# A nanobody against an arsenate reductase family protein

The surface this nanobody covers, on an arsenate reductase family protein from Bacilli, combines helices, short stretches of strand and their connecting loops. Acidic side chains lie among its nonpolar and polar ones.

Target sequence: MGLTFYHYPKCGTCRKAKNWLDNNEVSYEEINLVENPPEKEQLREMYRESGLPIRRFFNTSGKKYRELGLKDKIGESSEEELLELLASDGMLIKRPLATDGENITLGFKEKTYEEAWK

Starting nanobody: QVQLVESGGGMVQPGGSLRLSCAASGFRFGGRNMSWVRRAPGKGPEWVSTIFYHGGYISYAESVEGRFTISRDNAKNTLYLQMNSLKPEDTALYYCAKRKNFLTGSNEYYWGQGTQVTVSS

Computed backbone of the complex, before any changes:
């Protein structure tokens, strides 16, 4: 299964990740995270398989995150509610998000990409 | 093709210990979550533990937490389950499991043949 790369074209971190993939000859399919966010059930599976706290799936530095007051609300919200929020607005999702259906990465760090995708 | 081969089972008295191993091949082991699942006589599969690909993220079924320890050695492509304080209820065929694709399919897994653990007086 190939790599699916959810990104936002004007995102600097996404460009760094894309450059790394290109330089390391990793094939991937690009999806605009805002236009075509993952469905809620796909996000649930990614979250479950990642082993990470659901907070890590949120773009915590984003305007929408701050407007919704999520810093204070995540601890009080159910997992189902948080998955619905992530699915409802791709601007809330931590980017880039990459997966091959067996592994998931959030954001970009070179060592993480080397472990996961190379 | 994915191959999973479990070993280390046997007969042990209650309170005893066993260490199970699972040799993996046919896929990039270090980048994949791995699980132990068991099947007691006459029962369906029961999830036991999962170790995530980063090795530091681990979860256990409530029935085994505190007694079982999952671990992995990525250099040897091997998954382990250390089972301490064994009880008769732990008697089962133990399988090493790898989930297929979580985005395109059902909850399907690759399994080994299993290794029998029998806990009795």
């Amino acid at each position: 299964m190939g790599l699916t790369f959810y990104h936002y074209p004007k995102c600097g971190t996404c460009r760094k990740a894309k450059n790394w993939l290109d330089n390391n000859e990793v094939s991937y399919e690009e999806i605009n995270l805002v236009e075509n966010p993952p469905e809620k059930e796909q996000l649930r599976e990614m979250y479950r398989e990642s082993g990470l706290p659901i907070r890590r799936f949120f773009n915590t530095s984003g305007k929408k995150y701050r407007e919704l007051g999520l810093k204070d609300k995540i601890g009080e919200s159910s997992e189902e509610e948080l998955l619905e929020l992530l699915a409802s607005d791709g601007m809330l999702i931590k980017r880039p998000l990459a997966t091959d259906g067996e592994n998931i990465t959030l954001g970009f760090k070179e060592k993480t990409y080397e472990e996961a995708w190379k | 093709q994915v191959q999973l081969v479990e070993s280390g089972g046997g007969m042990v008295q209650p309170g005893g210990s066993l260490r199970l191993s699972c040799a993996a091949s046919g896929f990039r082991f270090g980048g994949r979550n791995m699980s132990w699942v068991r099947r007691a006589p006459g029962k369906g599969p029961e999830w036991v533990s999962t170790i995530f690909y980063h090795g530091g993220y681990i979860s256990y079924a409530e029935s085994v937490e505190g007694r079982f320890t999952i671990s992995r050695d990525n250099a040897k492509n091997t998954l382990y389950l250390q089972m301490n304080s064994l009880k008769p209820e732990d008697t089962a065929l133990y399988y090493c499991a790898k989930r297929k694709n979580f985005l395109t399919g059902s909850n399907e897994y690759y399994w080994g043949q299993g290794t029998q653990v029998t806990v009795s007086s």

All structures and outcomes here are computed predictions of the interface, untested by experiment. Numbering runs sequentially along each chain and follows no antibody scheme. Each mutant is built on the best design so far, the incumbent, and compared with it. All mutations are in the binder.

## 1. Y53R+L103D

Tyr53 in CDR2 becomes arginine, and Leu103 in CDR3 becomes aspartate. The starting design has no reliable pose, so their contacts are unknown. Applied to this binder, the pair is predicted to be detrimental to binding and is dropped. The mutant's pose is also uncertain, leaving no structural explanation.

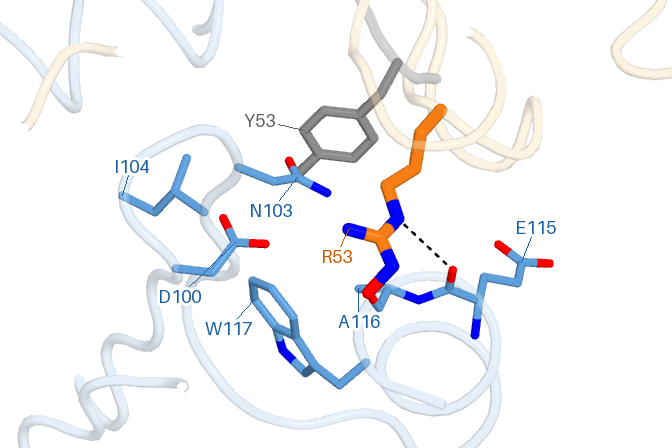
Y53R is shown with the old side chain gray, the new one orange and target residues, including Asp100, Glu115 and Trp117, blue. The close-ups each come from a single predicted structure, whose polar contacts are dashed; the discussion ignores those that don't recur across predictions.

## 2. K98Y+F102K

In CDR3, Lys98 becomes tyrosine and Phe102 becomes lysine, again with no known contacts. Provided both mutations are present, the binder's hold is expected to loosen, so the start remains the incumbent. Without a dependable pose, neither change can be singled out.

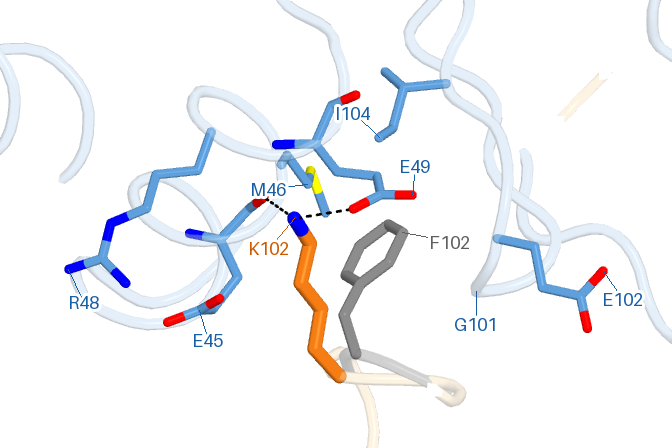
F102K is shown with target Glu45, Met46, Glu49 and Gly101.

## 3. N33R+Y53W

Asn33 in CDR1 becomes arginine and Tyr53 grows to tryptophan; neither original has assignable partners. When introduced, the pair impairs predicted binding and is set aside. This mutant cannot be placed reliably either, so the cause stays open.

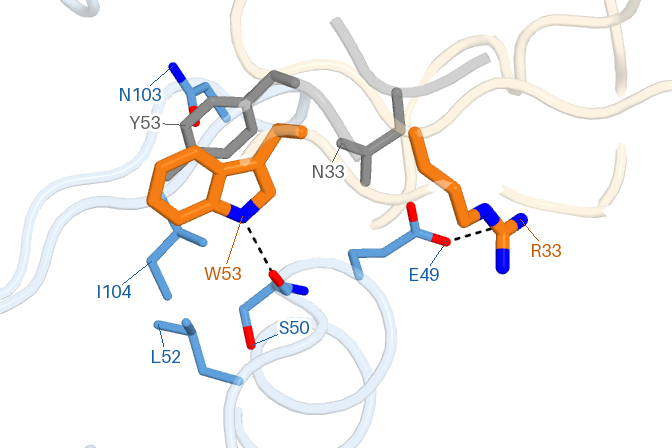
N33R and Y53W are shown with target Glu49, Ser50, Leu52 and Ile104.

## 4. H54L+G55S

The CDR2 neighbours His54 and Gly55, whose contacts are likewise undefined, become leucine and serine. The pair is predicted to benefit binding, and this mutant becomes the incumbent.

A credible pose now appears. Leu54 rests against target Ser50, Leu52, Ile104 and Thr105. Ser55 hydrogen-bonds to the backbone of target Ser50 and Gly51 and lies against target Gly51 and Leu52. Leucine plausibly covers a nonpolar patch while serine fixes the loop beside it, though their contributions cannot be separated.

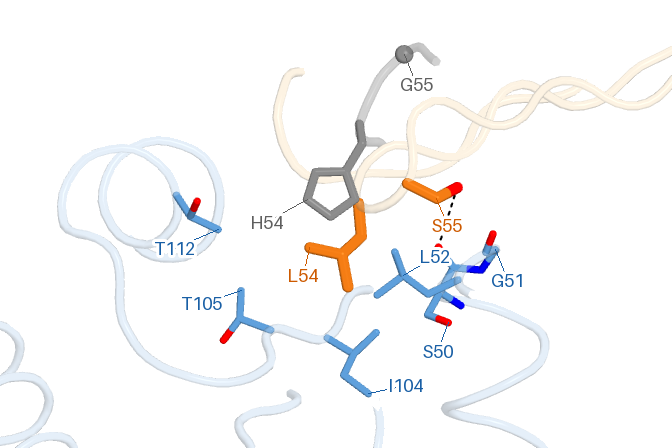
H54L and G55S are shown with target Ser50, Gly51, Leu52 and Ile104, the old binder superimposed on the new pose.

## 5. R32S

Arg32 in CDR1 forms salt bridges with target Asp100 and Glu102. With serine in its place, the modelled hold tightens, and R32S is carried forward.

Ser32 only grazes target Asn103. Binder Gly31 loses its backbone hydrogen bond to that residue, and binder Tyr53 loses contact with target Asn103 and Glu115. These losses do not explain the gain. Perhaps the salt bridges fail to repay the cost of confining and desolvating arginine.

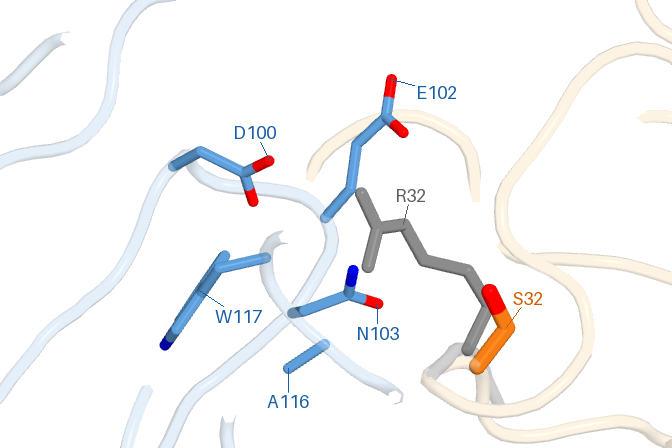
R32S is shown with target Asp100, Glu102 and Asn103.

## 6. K100R+N101R

Two CDR3 residues become arginine: Lys100, which brushes target Gly101 and Glu102, and Asn101, which lies against target Gly101. Together the mutations impair predicted binding, and the incumbent stands.

Arg100 remains marginal, while Arg101 only skims the glycine. The added bulk apparently finds no acidic partner in this combination.

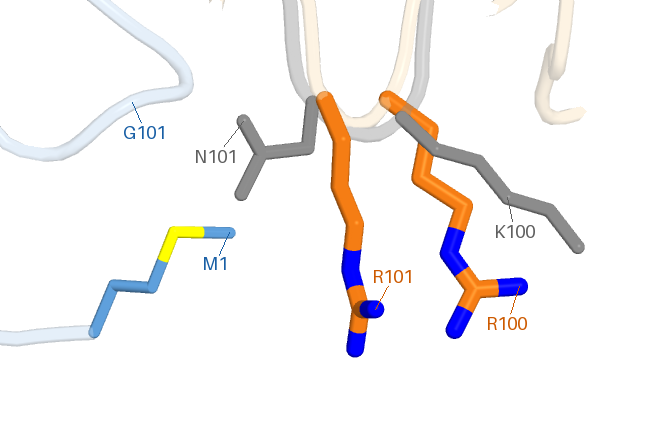
K100R and N101R are shown with target Met1 and Gly101.

## 7. R28V+G105H

Valine replaces CDR1 Arg28, which contacts target Trp117 and Lys118 and hydrogen-bonds to the latter's backbone. Histidine replaces CDR3 Gly105, which grazes target Glu45. The pair is predicted to be strongly detrimental and is discarded.

Val28 scarcely reaches target Glu115, and His105 has no lasting partner. Binder Asn101 gains a hydrogen bond to the backbone of target Asp100, but binder Phe102 loses target Asn103. Losing arginine's reach to the target's C-terminus is a likely contributor.

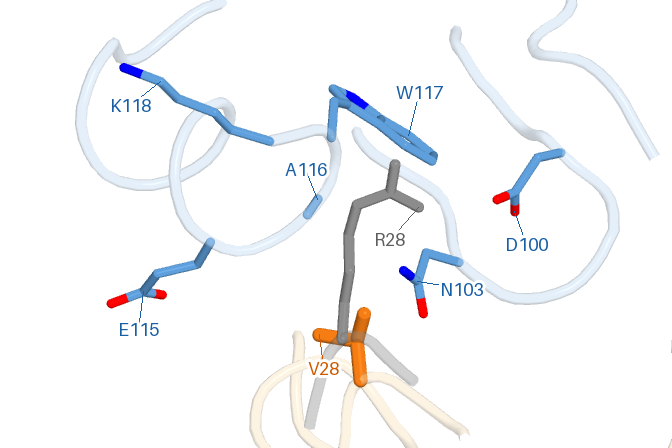
R28V is shown with target Glu115, Trp117 and Lys118.

## 8. N33R+K100R

Asn33 hydrogen-bonds to both the backbone and side chain of target Glu49, while Lys100 brushes target Gly101 and Glu102. Provided both become arginine, the hold is expected to loosen sharply, so neither mutation is kept.

Arg33 forms a salt bridge with target Glu49, but binder Arg99 loses its own, and Arg100 stays peripheral. Binder Arg28 trades its bond to target Lys118 for other contacts. The new bridge seems to displace an existing network instead of adding to it.

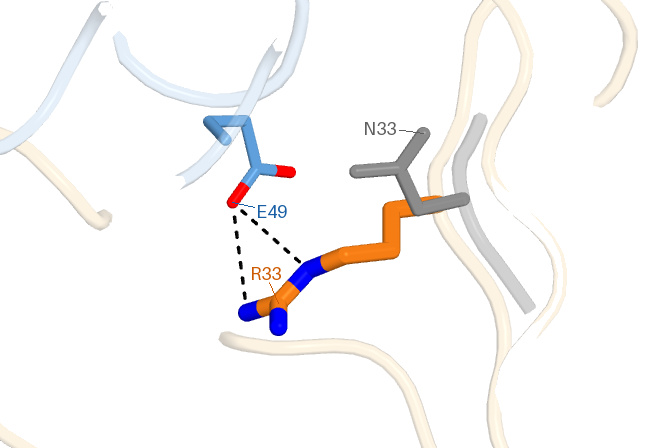
N33R is shown with target Glu49.

## 9. F52T+Y53L

Threonine replaces Phe52, which covers target Glu49 and Gly51, and leucine replaces Tyr53, which meets target Thr112 and Ala116. When introduced, these mutations severely impair computed binding and are dropped.

No trustworthy pose remains. At least one of the two rings probably supplies a broad surface that seats CDR2.

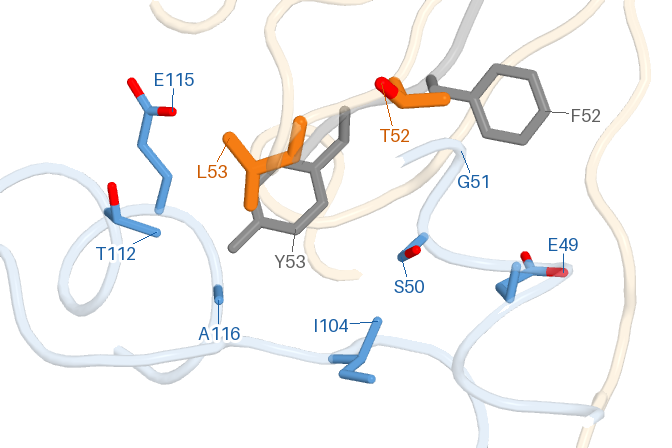
F52T and Y53L are shown with target Glu49, Gly51, Thr112 and Ala116.

## 10. R28Y

Arg28, which engages target Trp117 and Lys118, changes alone to tyrosine. This is predicted to be highly detrimental, and arginine stays.

The mutant has no reliable placement. The single change ties the loss to position 28, where a rigid, neutral ring presumably cannot replace a flexible, cationic hydrogen-bond donor.

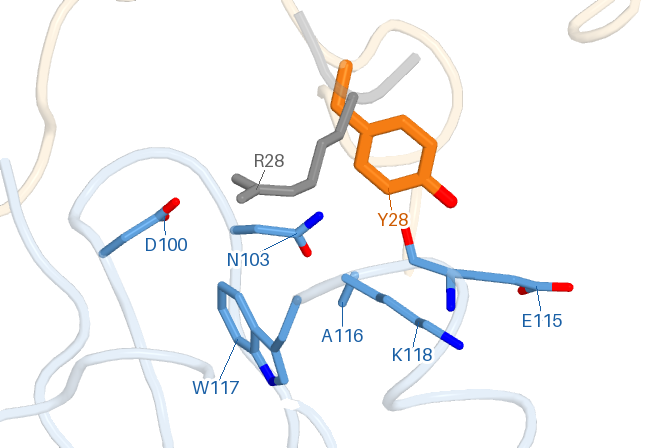
R28Y is shown with target Asp100, Trp117 and Lys118.

## 11. F52S+F102T

Phe52 lies over target Glu49 and Gly51. Phe102 nestles among target Glu45, Met46, Glu49, Gly101, Glu102 and Asn103, sharing a backbone hydrogen bond with that glycine. With serine and threonine in their respective places, the predicted hold loosens greatly, and the incumbent is retained.

The pose again becomes uncertain. Small polar side chains probably cannot fill the space the rings occupy, although either loss could dominate.

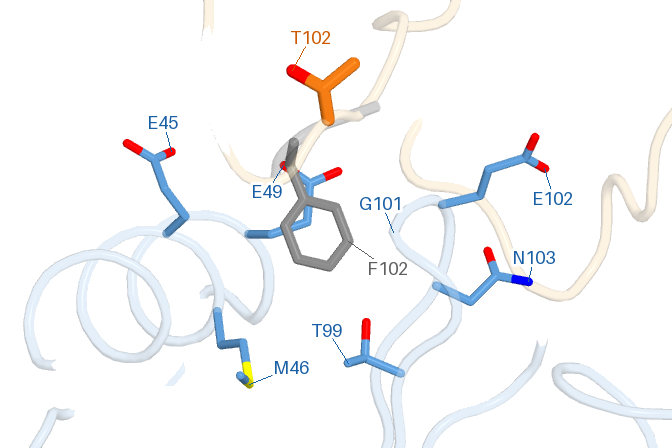
F102T is shown with target Glu45, Met46, Glu49 and Gly101, the mutant superimposed on the earlier design's pose.

## 12. Y53F+N101R

Tyr53, against target Thr112 and Ala116, becomes phenylalanine, and Asn101, against target Gly101, becomes arginine. Introduced together, they improve predicted binding and give a new incumbent.

Phe53 keeps both partners and adds target Glu115, while Arg101 reaches target Met1. Removing the hydroxyl may let the ring settle more closely on the helix. N101R also occurs in the unfavourable sixth mutant, so it cannot be assumed to help alone.

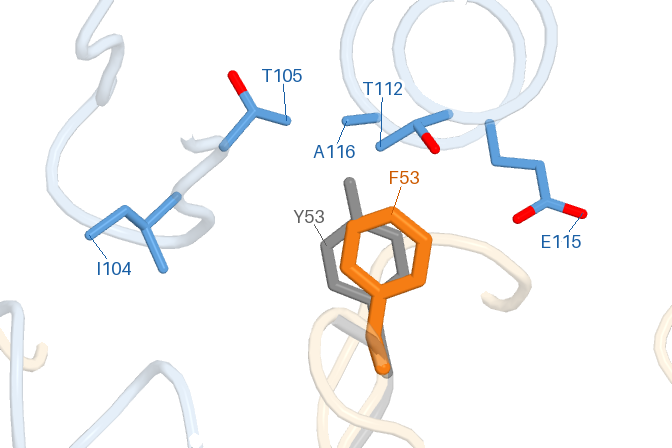
Y53F is shown with target Thr112, Glu115 and Ala116.

## 13. L54T+K98H

Threonine replaces Leu54, which contacts target Ser50, Leu52, Ile104 and Thr105, and histidine replaces Lys98, which skims target Glu102. The pair is predicted to be very detrimental and is not adopted.

Thr54 hydrogen-bonds to the backbone of target Ile104 but keeps its packing only with target Ser50 and Leu52. His98 remains marginal. The new bond seems a poor substitute for nonpolar coverage of the strand.

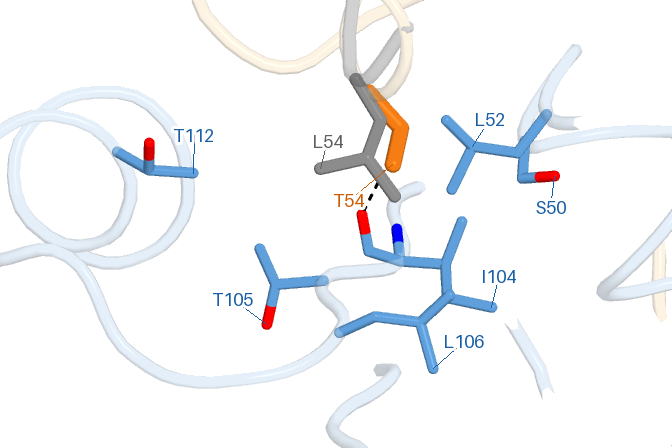
L54T is shown with target Ser50, Leu52, Ile104 and Thr105.

## 14. R28M+R101L

Arg28 leans on target Trp117 and bonds to the backbone of target Lys118, while Arg101 touches target Met1. With methionine and leucine respectively, the hold is expected to loosen, so both arginines stay.

Met28 contacts target Ala116 and Lys118 without the hydrogen bond, Leu101 meets target Gly101, and binder Ser32 gains a bond to target Asn103. Removing two positive charges beside an acidic surface may outweigh these contacts.

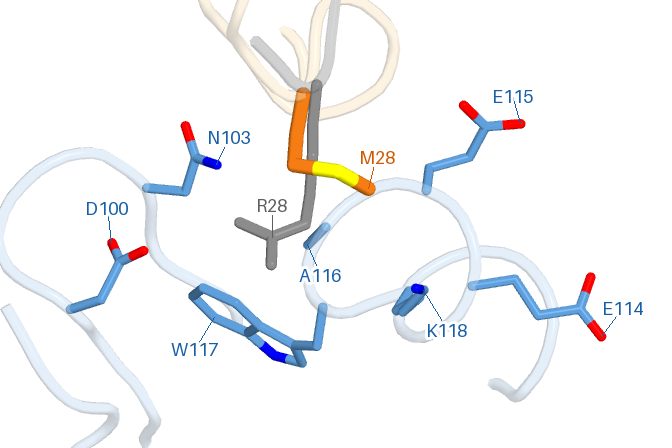
R28M is shown with target Ala116, Trp117 and Lys118.

## 15. F29V+R101S

Phe29 in CDR1, which has no persistent target contact, becomes valine, and Arg101, beside target Met1, becomes serine. When introduced, the pair greatly impairs modelled binding and is rejected.

Val29 also lacks a steady partner. Ser101 bonds to the backbone of target Gly101, and binder Gly31 to target Asn103, but binder Arg28 loses target Trp117 and binder Leu103 loses target Met46. Phe29 may support the loop's shape from within, though its effect is not isolated.

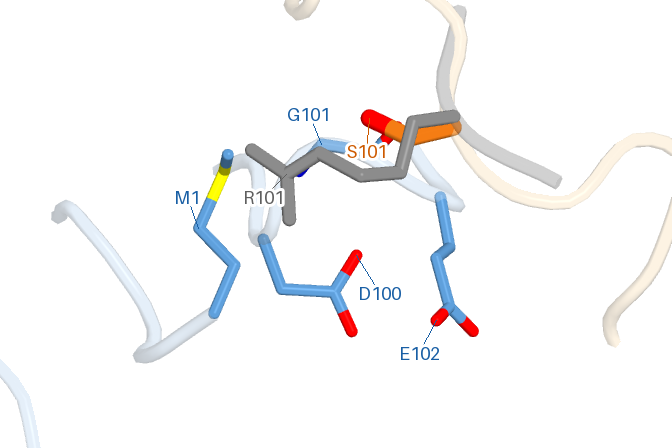
R101S is shown with target Met1, Asp100 and Gly101.

## 16. F53T+L54Y

Phe53, on target Thr112, Glu115 and Ala116, becomes threonine. Leu54, among target Ser50, Leu52, Ile104 and Thr105, becomes tyrosine. Applied to this binder, the pair is predicted to be strongly detrimental, and the incumbent stands.

Thr53 makes no sustained contact. Tyr54 touches target Leu52, Thr105, Leu106 and Thr112, bonding to the Leu106 backbone, while binder Ser55 loses its backbone bond with target Ser50. The larger ring may shift CDR2 without making up for the missing phenylalanine.

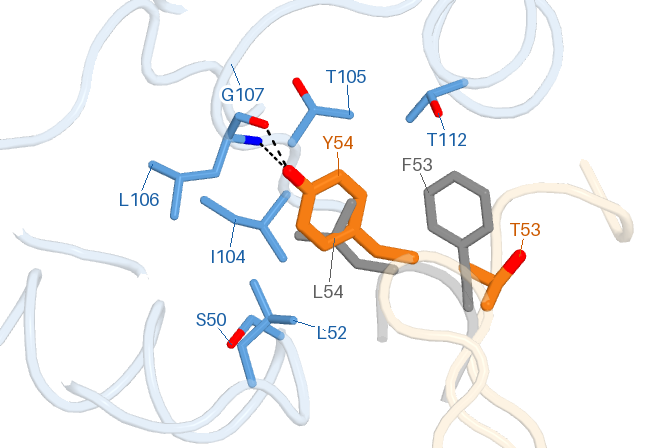
F53T and L54Y are shown with target Ser50, Leu52, Leu106 and Thr112.

## The resulting design

The twelfth mutant is the best overall. It carries R32S+Y53F+H54L+G55S+N101R, has a confidently modelled interface and is predicted to bind far better than the start.

Final sequence: QVQLVESGGGMVQPGGSLRLSCAASGFRFGGSNMSWVRRAPGKGPEWVSTIFFLSGYISYAESVEGRFTISRDNAKNTLYLQMNSLKPEDTALYYCAKRKRFLTGSNEYYWGQGTQVTVSS

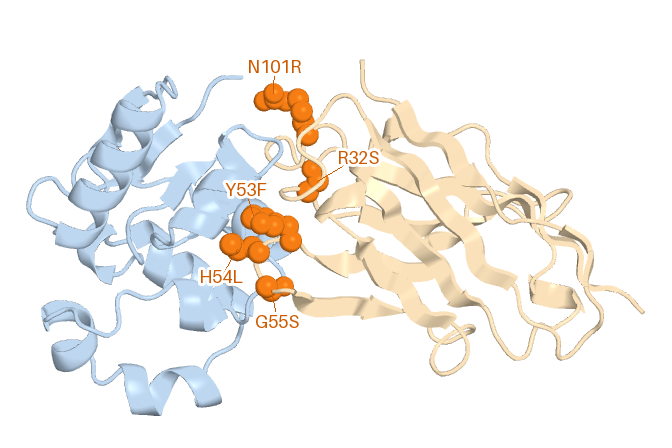
The whole final complex is shown with the target pale blue, the binder pale orange and side chains that differ from the start as orange spheres.

## What this target wants

The predictions favour nonpolar contacts from two binder loops. In CDR2, aromatic Phe52 and Phe53 face the target's helices, aliphatic Leu54 spans target Leu52 and Ile104, and small, polar Ser55 bonds to backbone. In CDR3, aromatic Phe102 and aliphatic Leu103 lie against target Met46 and Gly101.

Around these, the models favour specific polar partners: binder Arg28 at the target's C-terminus, compact Asn33 at target Glu49, and Arg99 bridging target Glu45 and Glu49. Binder position 32 does better with serine than arginine. Only positions 28 and 32 are tested singly, so the other preferences rest on paired mutations or contacts alone.

The predictions argue against trading phenylalanines for small residues, making position 54 polar or bulky, replacing Arg28, or adding arginine merely because the surface is acidic. A new salt bridge or hydrogen bond appears to be worth little here when it displaces existing packing or bonds.